# Designing a minibinder for a Catenulispora protein

The target is a pyridoxamine 5'-phosphate oxidase family protein from Catenulispora.

Target sequence: MTEDFAQIHLAPLLRVEAMYLLGDTGVGFVICAKEGMTTRRPGIHAVERGAVVILALMTAELEKQLDDELPVTYLVEAVDEATGAGWSVSVTGPVEIVVDPVLRAHYRRTLPGFESDRGVRVLRLIPRLVDGHRFHRISAAL

Starting binder: DYEDYFEILMMVLPEFDSPEAEKLKKVFNKALKKFIKNGGEPDEEDFEKLEKLVEEFSEEHPDFKEEYEKSQ

Modelled complex:
Amino acid sequence: MTEDFAQIHLAPLLRVEAMYLLGDTGVGFVICAKEGMTTRRPGIHAVERGAVVILALMTAELEKQLDDELPVTYLVEAVDEATGAGWSVSVTGPVEIVVDPVLRAHYRRTLPGFESDRGVRVLRLIPRLVDGHRFHRISAAL
Amino acid sequence: DYEDYFEILMMVLPEFDSPEAEKLKKVFNKALKKFIKNGGEPDEEDFEKLEKLVEEFSEEHPDFKEEYEKSQ
């Protein structure tokens, strides 16, 4: 394939569409701050009753951020490599660590897990801000 | 409003697994996809069918009706 000068078409998502795309389960990233920079922590999630439940790989910095009750952003993206079409959804809001052992065990059983439970917490994020886009590559027609 | 209606159903329906619930989920997904495709406007026929099935399901499943009302 020679050089391609494609454009990207973007369209915003409705909130209900963004939540639909987050869907049953998936993989994403918890966005957190560390020393004035942004870092990402992997998460496995499901949507339950309008909340995003995340099995998240924690650090001490992220735990402190949650203890300080700062809002958290969770990002999920998908791209179809064949078509170049995809979408991006970020949800931002308050998060709590699920400490109830019955609920914690339930989520650990029903979501795909990490290979190890070390450093993994169950988070419950309430989506106060939902932002998302669909995108599609517009190729030069030949 | 229509978006709230779709959001509440999206929250509640996954809690139910019966064959009636699966039929309702199919009608819901069709109506929701049209609503999204239309830029936030429902397709009248699909929405009326959805409302009818939701009403029927609510009458037969008091737990669904309770969960729906709690989510409003």

Every structure and change in binding described here is a computed prediction, not a measurement.

## 1. M11K, E15K and L32F

In the starting binder, Met11 rests against the target's Arg49 and Gly50, Glu15 forms a salt bridge with Arg49, and Leu32 lies against the target's Val16 and Tyr20. Is binding lost with M11K, E15K and L32F together?

Yes, predicted binding declines sharply, and the model cannot place the binder with confidence. Two new positive charges near Arg49 could repel it, though the bulkier Phe32 may also be responsible.

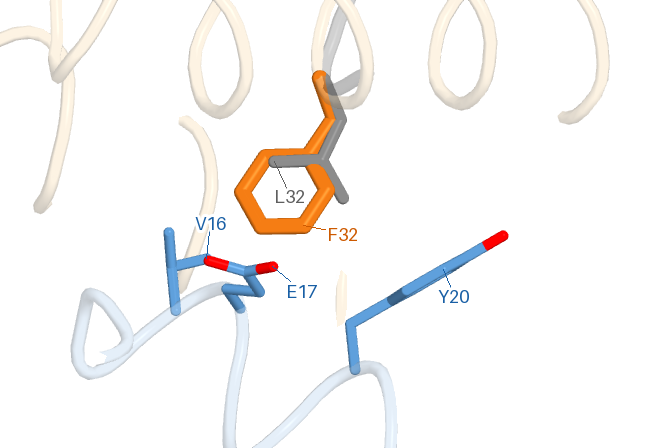
L32F, laid onto the earlier pose near the target's Val16, Glu17 and Tyr20, with the old side chain gray, the new one orange and target residues blue. The close-ups each come from a single predicted structure, whose polar contacts are dashed; the text goes by what most predictions agree on, which may be fewer bonds.

## 2. K33Q, F35A and G40K

The binder's Phe35 sits against the target's Val16, while Lys33 and Gly40 only graze the target's Tyr20 and Leu14, respectively. Does a design with K33Q, F35A and G40K outperform the starting one?

No, it is predicted to underperform badly, with no reliable bound arrangement. Losing the ring that covers Val16 is a plausible cause, but replacing a flexible loop glycine could matter too.

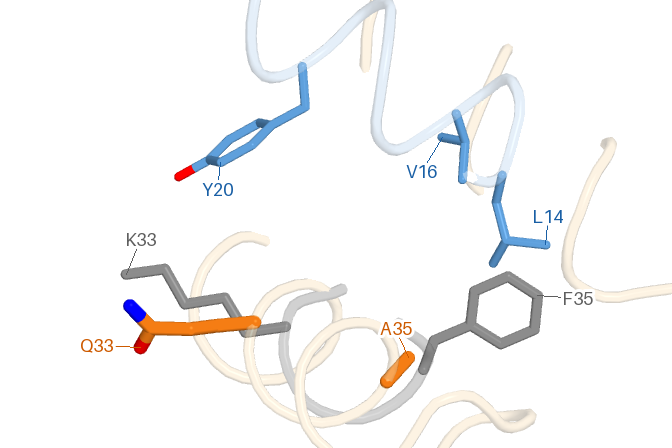
F35A and K33Q, overlaid on the earlier pose near the target's Leu14, Val16 and Tyr20.

## 3. I36E

Ile36, on the binder's second helix, leans on the target's Glu17. Does I36E make a better binder?

No, it makes a far poorer one in the prediction, and where it would sit is uncertain. The swap probably trades a useful nonpolar contact for repulsion between two acids. The starting binder remains the working design.

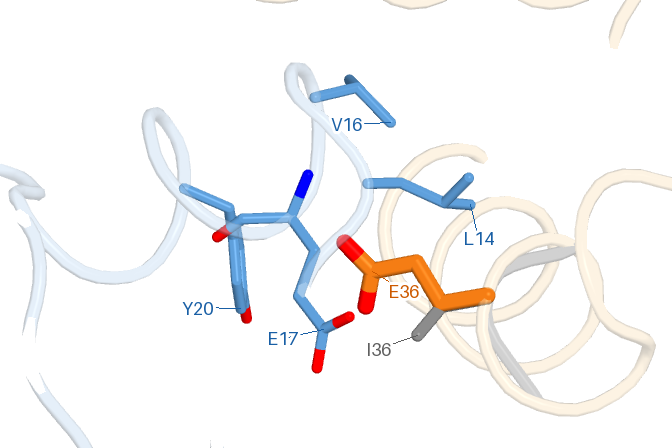
I36E, overlaid on the earlier pose near the target's Leu14, Val16, Glu17 and Tyr20.

## 4. M11A

Met11 reaches from the binder's first helix to the target's loop residues Arg49 and Gly50. Would the M11A variant outcompete the working design for the target?

Yes, the prediction suggests it would. Ala11 keeps the contact with Arg49 and gives up Gly50, while the binder's Glu7 now lies against the target's Arg15. A small side chain may let the helix settle more comfortably beside the loop. M11A joins the working design.

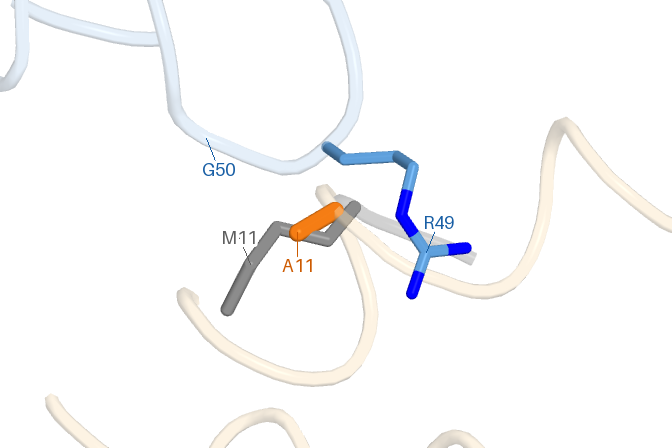
M11A beside the target's Arg49 and Gly50.

## 5. E7L

The binder's Glu7 both touches the target's Arg15 and forms a salt bridge with it. Would E7L bind better or worse than the working design?

Better, according to the model. Leu7 nestles against the target's Arg15, Val16 and Met19, and the binder's Glu3 and Asp4 take over pairing with Arg15. Leucine likely suits the greasy surface made by valine, methionine and the carbon stem of arginine. E7L is carried forward.

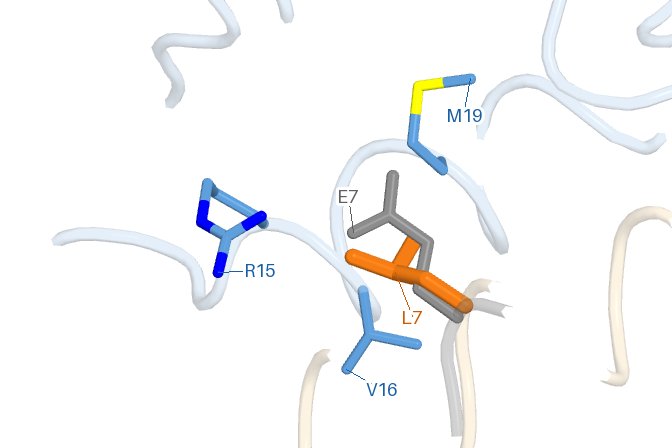
E7L among the target's Arg15, Val16 and Met19.

## 6. E3Q, L7A and A11I

The binder's Glu3 lies against the target's Arg15 and Val16, hydrogen-bonds to their backbone and pairs with the arginine's charge. Leu7 covers Arg15, Val16 and Met19, and Ala11 touches Arg49. What do E3Q, L7A and A11I do to affinity?

They lower the predicted affinity greatly. Gln3 keeps only the contacts with Val16, Ala7 hardly reaches that valine, and Ile11 meets both Arg49 and Gly50. A weaker hold around Arg15 and renewed bulk at the loop could each contribute. None of these swaps is kept.

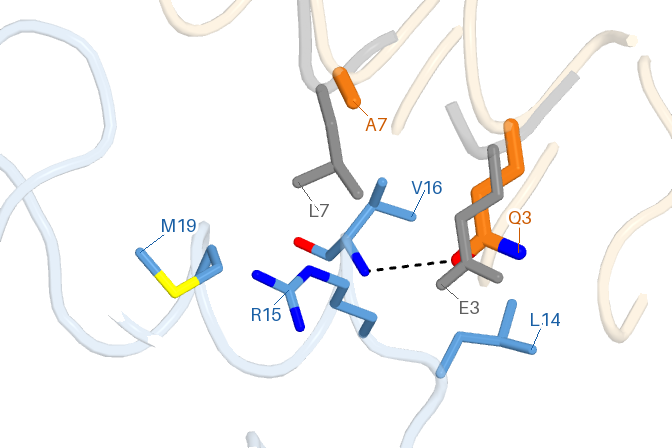
E3Q and L7A near the target's Leu14, Arg15, Val16 and Met19.

## 7. F6I, E15D and K33F

The binder's Phe6 just brushes the target's Val16, Lys33 brushes Tyr20, and Glu15 lies against Arg49 in a salt bridge. Is binding lost with F6I, E15D and K33F?

Yes, predicted binding declines. Ile6 now presses on Val16 and Phe33 on Tyr20, while Asp15 retains only the salt bridge. However, the binder's Leu32 and Phe35 both lose Val16, so the new contacts may come at the expense of more useful ones.

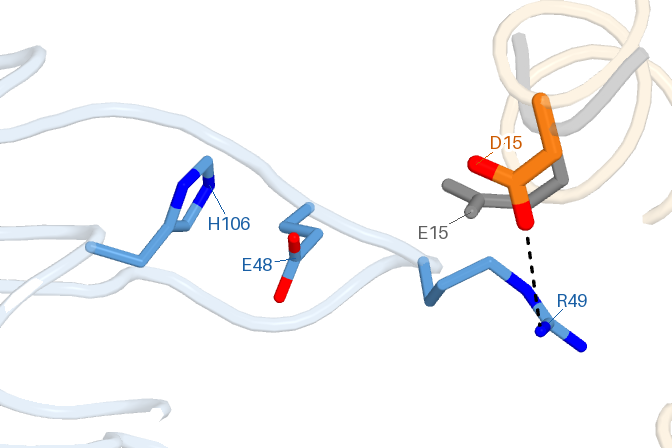
E15D with the target's Glu48, Arg49 and His106.

## 8. L7Y

Leu7 occupies the patch formed by the target's Arg15, Val16 and Met19. Does the L7Y variant outperform the working design?

No, it is expected to underperform. Tyr7 touches the same residues and adds a hydrogen bond to Arg15, but the binder's Glu3 loses its salt bridge there. The large, flat ring may fit less comfortably than leucine, and an extra hydrogen bond need not compensate. Leu7 stays.

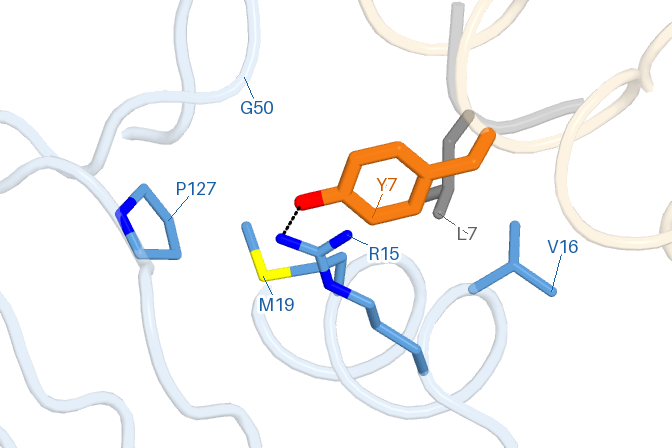
L7Y with the target's Arg15, Val16, Met19, Gly50 and Pro127.

## 9. M10L, K70E and S71F

The binder's Met10 rests on the target's Met19 and Tyr20. Lys70 and Ser71, on its fourth helix, make no lasting contact with the target. Do M10L, K70E and S71F give a better binder?

Yes, this is predicted to be the better binder. Leu10 keeps both partners, Phe71 reaches the target's Arg49, and Glu70 remains out of steady contact. The gain comes even though the binder's Glu3, Asp4 and Glu15 lose their salt bridges. Improved nonpolar fit is a possible reason, but no single swap can take the credit. All three enter the working design.

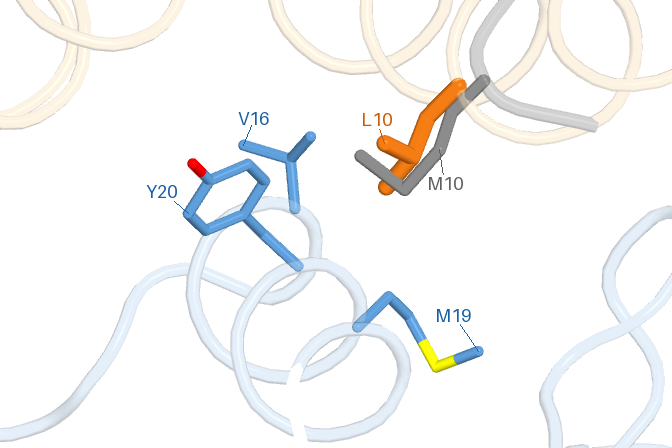
M10L beside the target's Val16, Met19 and Tyr20.

## 10. E3N

The binder's Glu3 still lies against the target's Arg15 and Val16 and hydrogen-bonds to their backbone. Would E3N outcompete the working design?

No, on this prediction it would lose. Asn3 only skims the target's Leu14 and Val16, and the backbone hydrogen bonds disappear. Asparagine is shorter and uncharged, and it probably cannot reach the backbone as glutamate does.

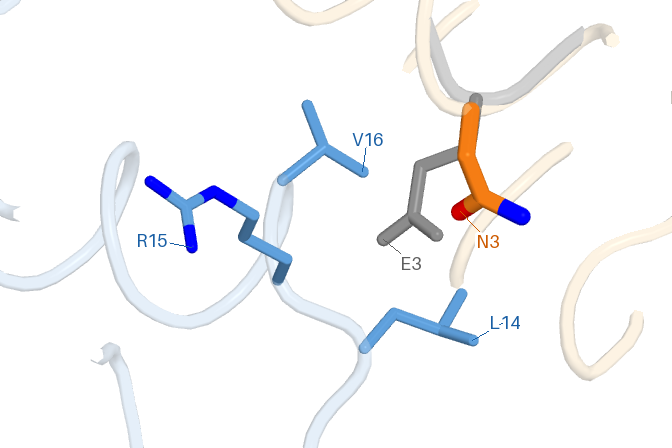
E3N near the target's Leu14, Arg15 and Val16.

## 11. E51M

Glu51, on the binder's third helix, has no persistent partner on the target. Would E51M bind better or worse?

Neither, as predicted binding is about the same. Met51 also stays clear of the target, which likely explains why removing a charge here matters so little. The working design keeps Glu51.

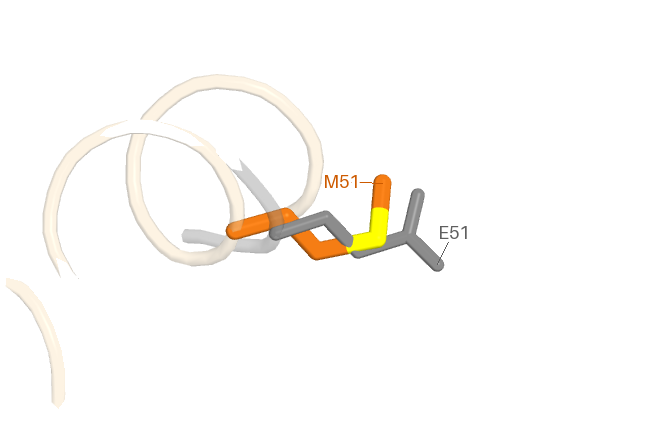
E51M, with no target residue near enough to draw.

## 12. E15D

In the working design, the binder's Glu15 touches the target's Arg49 without a salt bridge. What does E15D alone do to affinity?

It leaves the predicted affinity essentially unchanged. Asp15 forms a salt bridge with Arg49 in place of the side-by-side contact, apparently an even trade. This hints that the other swaps drove the decline in design 7, although the surrounding sequence has since changed. Glu15 is retained.

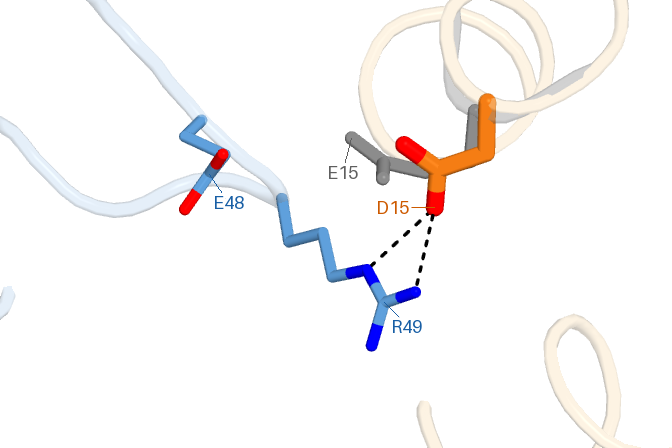
E15D beside the target's Glu48 and Arg49.

## 13. F71M

The ring of the binder's Phe71 lies against the target's Arg49. Is binding lost with F71M?

No, it is preserved in the prediction, even though Met71 makes only glancing contact with Arg49. The ring therefore seems dispensable, which cautions against crediting it with the gain in design 9. With no advantage from the swap, Phe71 stays.

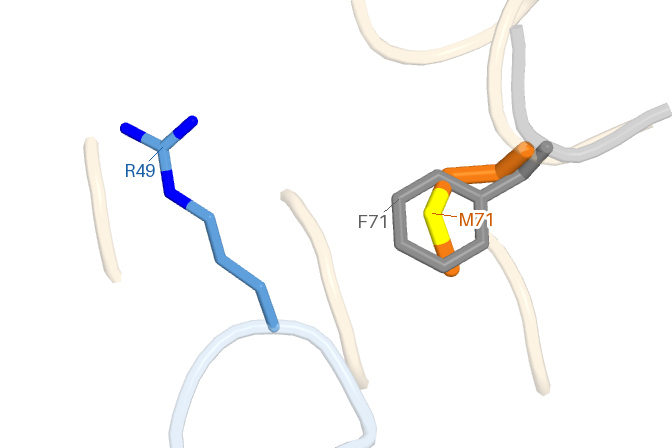
F71M beside the target's Arg49.

## 14. E3D

The binder's Glu3 reaches the backbone of the target's Arg15 and Val16 and rests against both residues. Does E3D, which keeps the negative charge, outperform the working design?

No, it underperforms in the model. Asp3 loses the hydrogen bonds and only grazes the target's Leu14, Arg15 and Val16. The binder's Phe6 gains contact with Val16, but that does not make up the loss. Since aspartate and asparagine both fall short, reach appears to matter here, and charge alone is not enough.

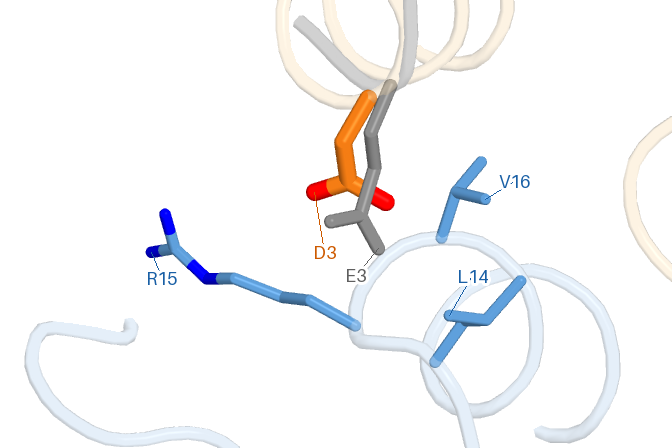
E3D near the target's Leu14, Arg15 and Val16.

## 15. L7G

The binder's Leu7 spans the target's Arg15, Val16 and Met19. Does L7G make a better binder?

No, it is predicted to make a poorer one. Gly7 has only a faint contact with Val16, leaving the patch uncovered, and glycine also tends to destabilize helices. Set beside glutamate and tyrosine, this suggests that the site prefers a medium-sized nonpolar side chain.

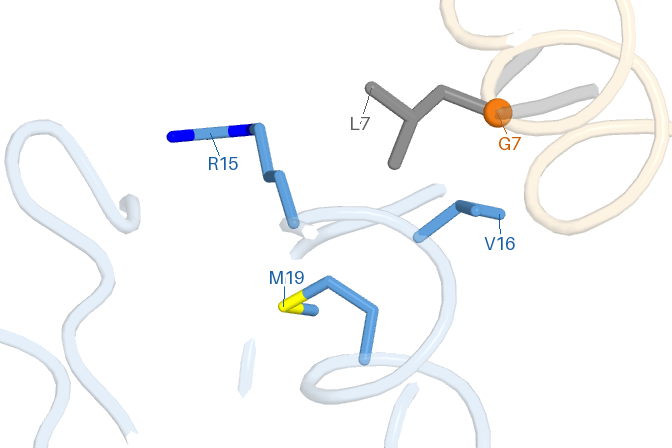
L7G near the target's Arg15, Val16 and Met19.

## 16. L10I

The binder's Leu10 sits against the target's Met19 and Tyr20. Would L10I, a swap between isomers, outcompete the working design?

No, it is predicted to lose by a wide margin. Ile10 touches the target's Val16 instead of Met19 and Tyr20, and a new salt bridge from the binder's Glu70 to the target's Arg49 does not rescue it. Isoleucine branches right next to the backbone, which probably keeps it from the surface that both leucine and methionine reach.

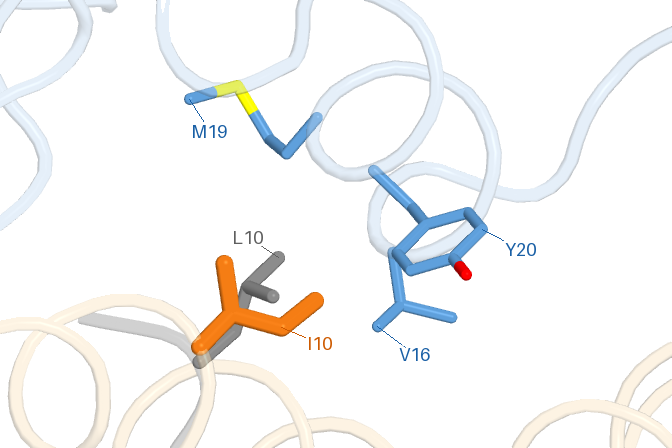
L10I beside the target's Val16, Met19 and Tyr20.

## What this target wants from a binder

The best overall is design 9, which carries E7L, M10L, M11A, K70E and S71F. It is predicted to bind far better than the starting binder, with a confidently modelled interface.

Final binder: DYEDYFLILLAVLPEFDSPEAEKLKKVFNKALKKFIKNGGEPDEEDFEKLEKLVEEFSEEHPDFKEEYEEFQ

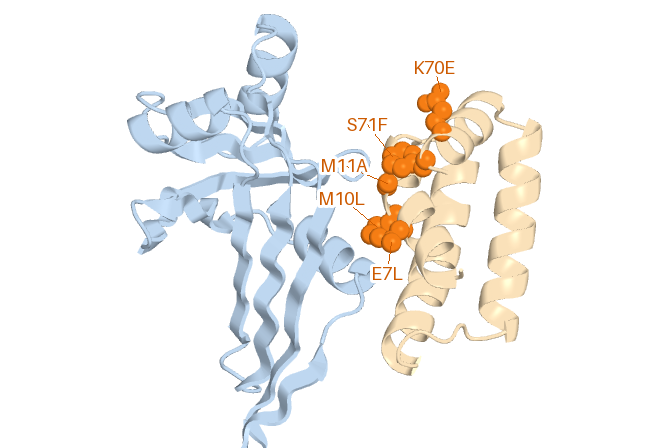
The final complex, with the target pale blue, the binder pale orange and the side chains that differ from the start as orange spheres.

The predictions favor well-fitted nonpolar cover for the target's helical stretch at Arg15, Val16, Met19 and Tyr20. That means leucine at binder position 7, rather than glutamate, tyrosine or glycine, and leucine at position 10, where isoleucine fares very badly. Position 3 does best with glutamate, long enough to hydrogen-bond to the target's backbone where aspartate and asparagine are not.

On the binder's second helix, Leu32 and Phe35 close over the target's Val16 and also touch its Tyr20 and Leu14, respectively. Both look worth keeping, though neither was swapped alone. Ile36 rests on the target's Glu17, and glutamate should be avoided in its place.

Beside the target's Arg49, the predictions favor a small alanine at binder position 11. Glu67 supplies a salt bridge, position 15 accepts either acid, and position 71 accepts phenylalanine or methionine. Lysines facing this arginine look risky, although they were tried only in combination. Throughout, an added salt bridge or hydrogen bond is a weaker guide to predicted binding than how well each side chain fits its site.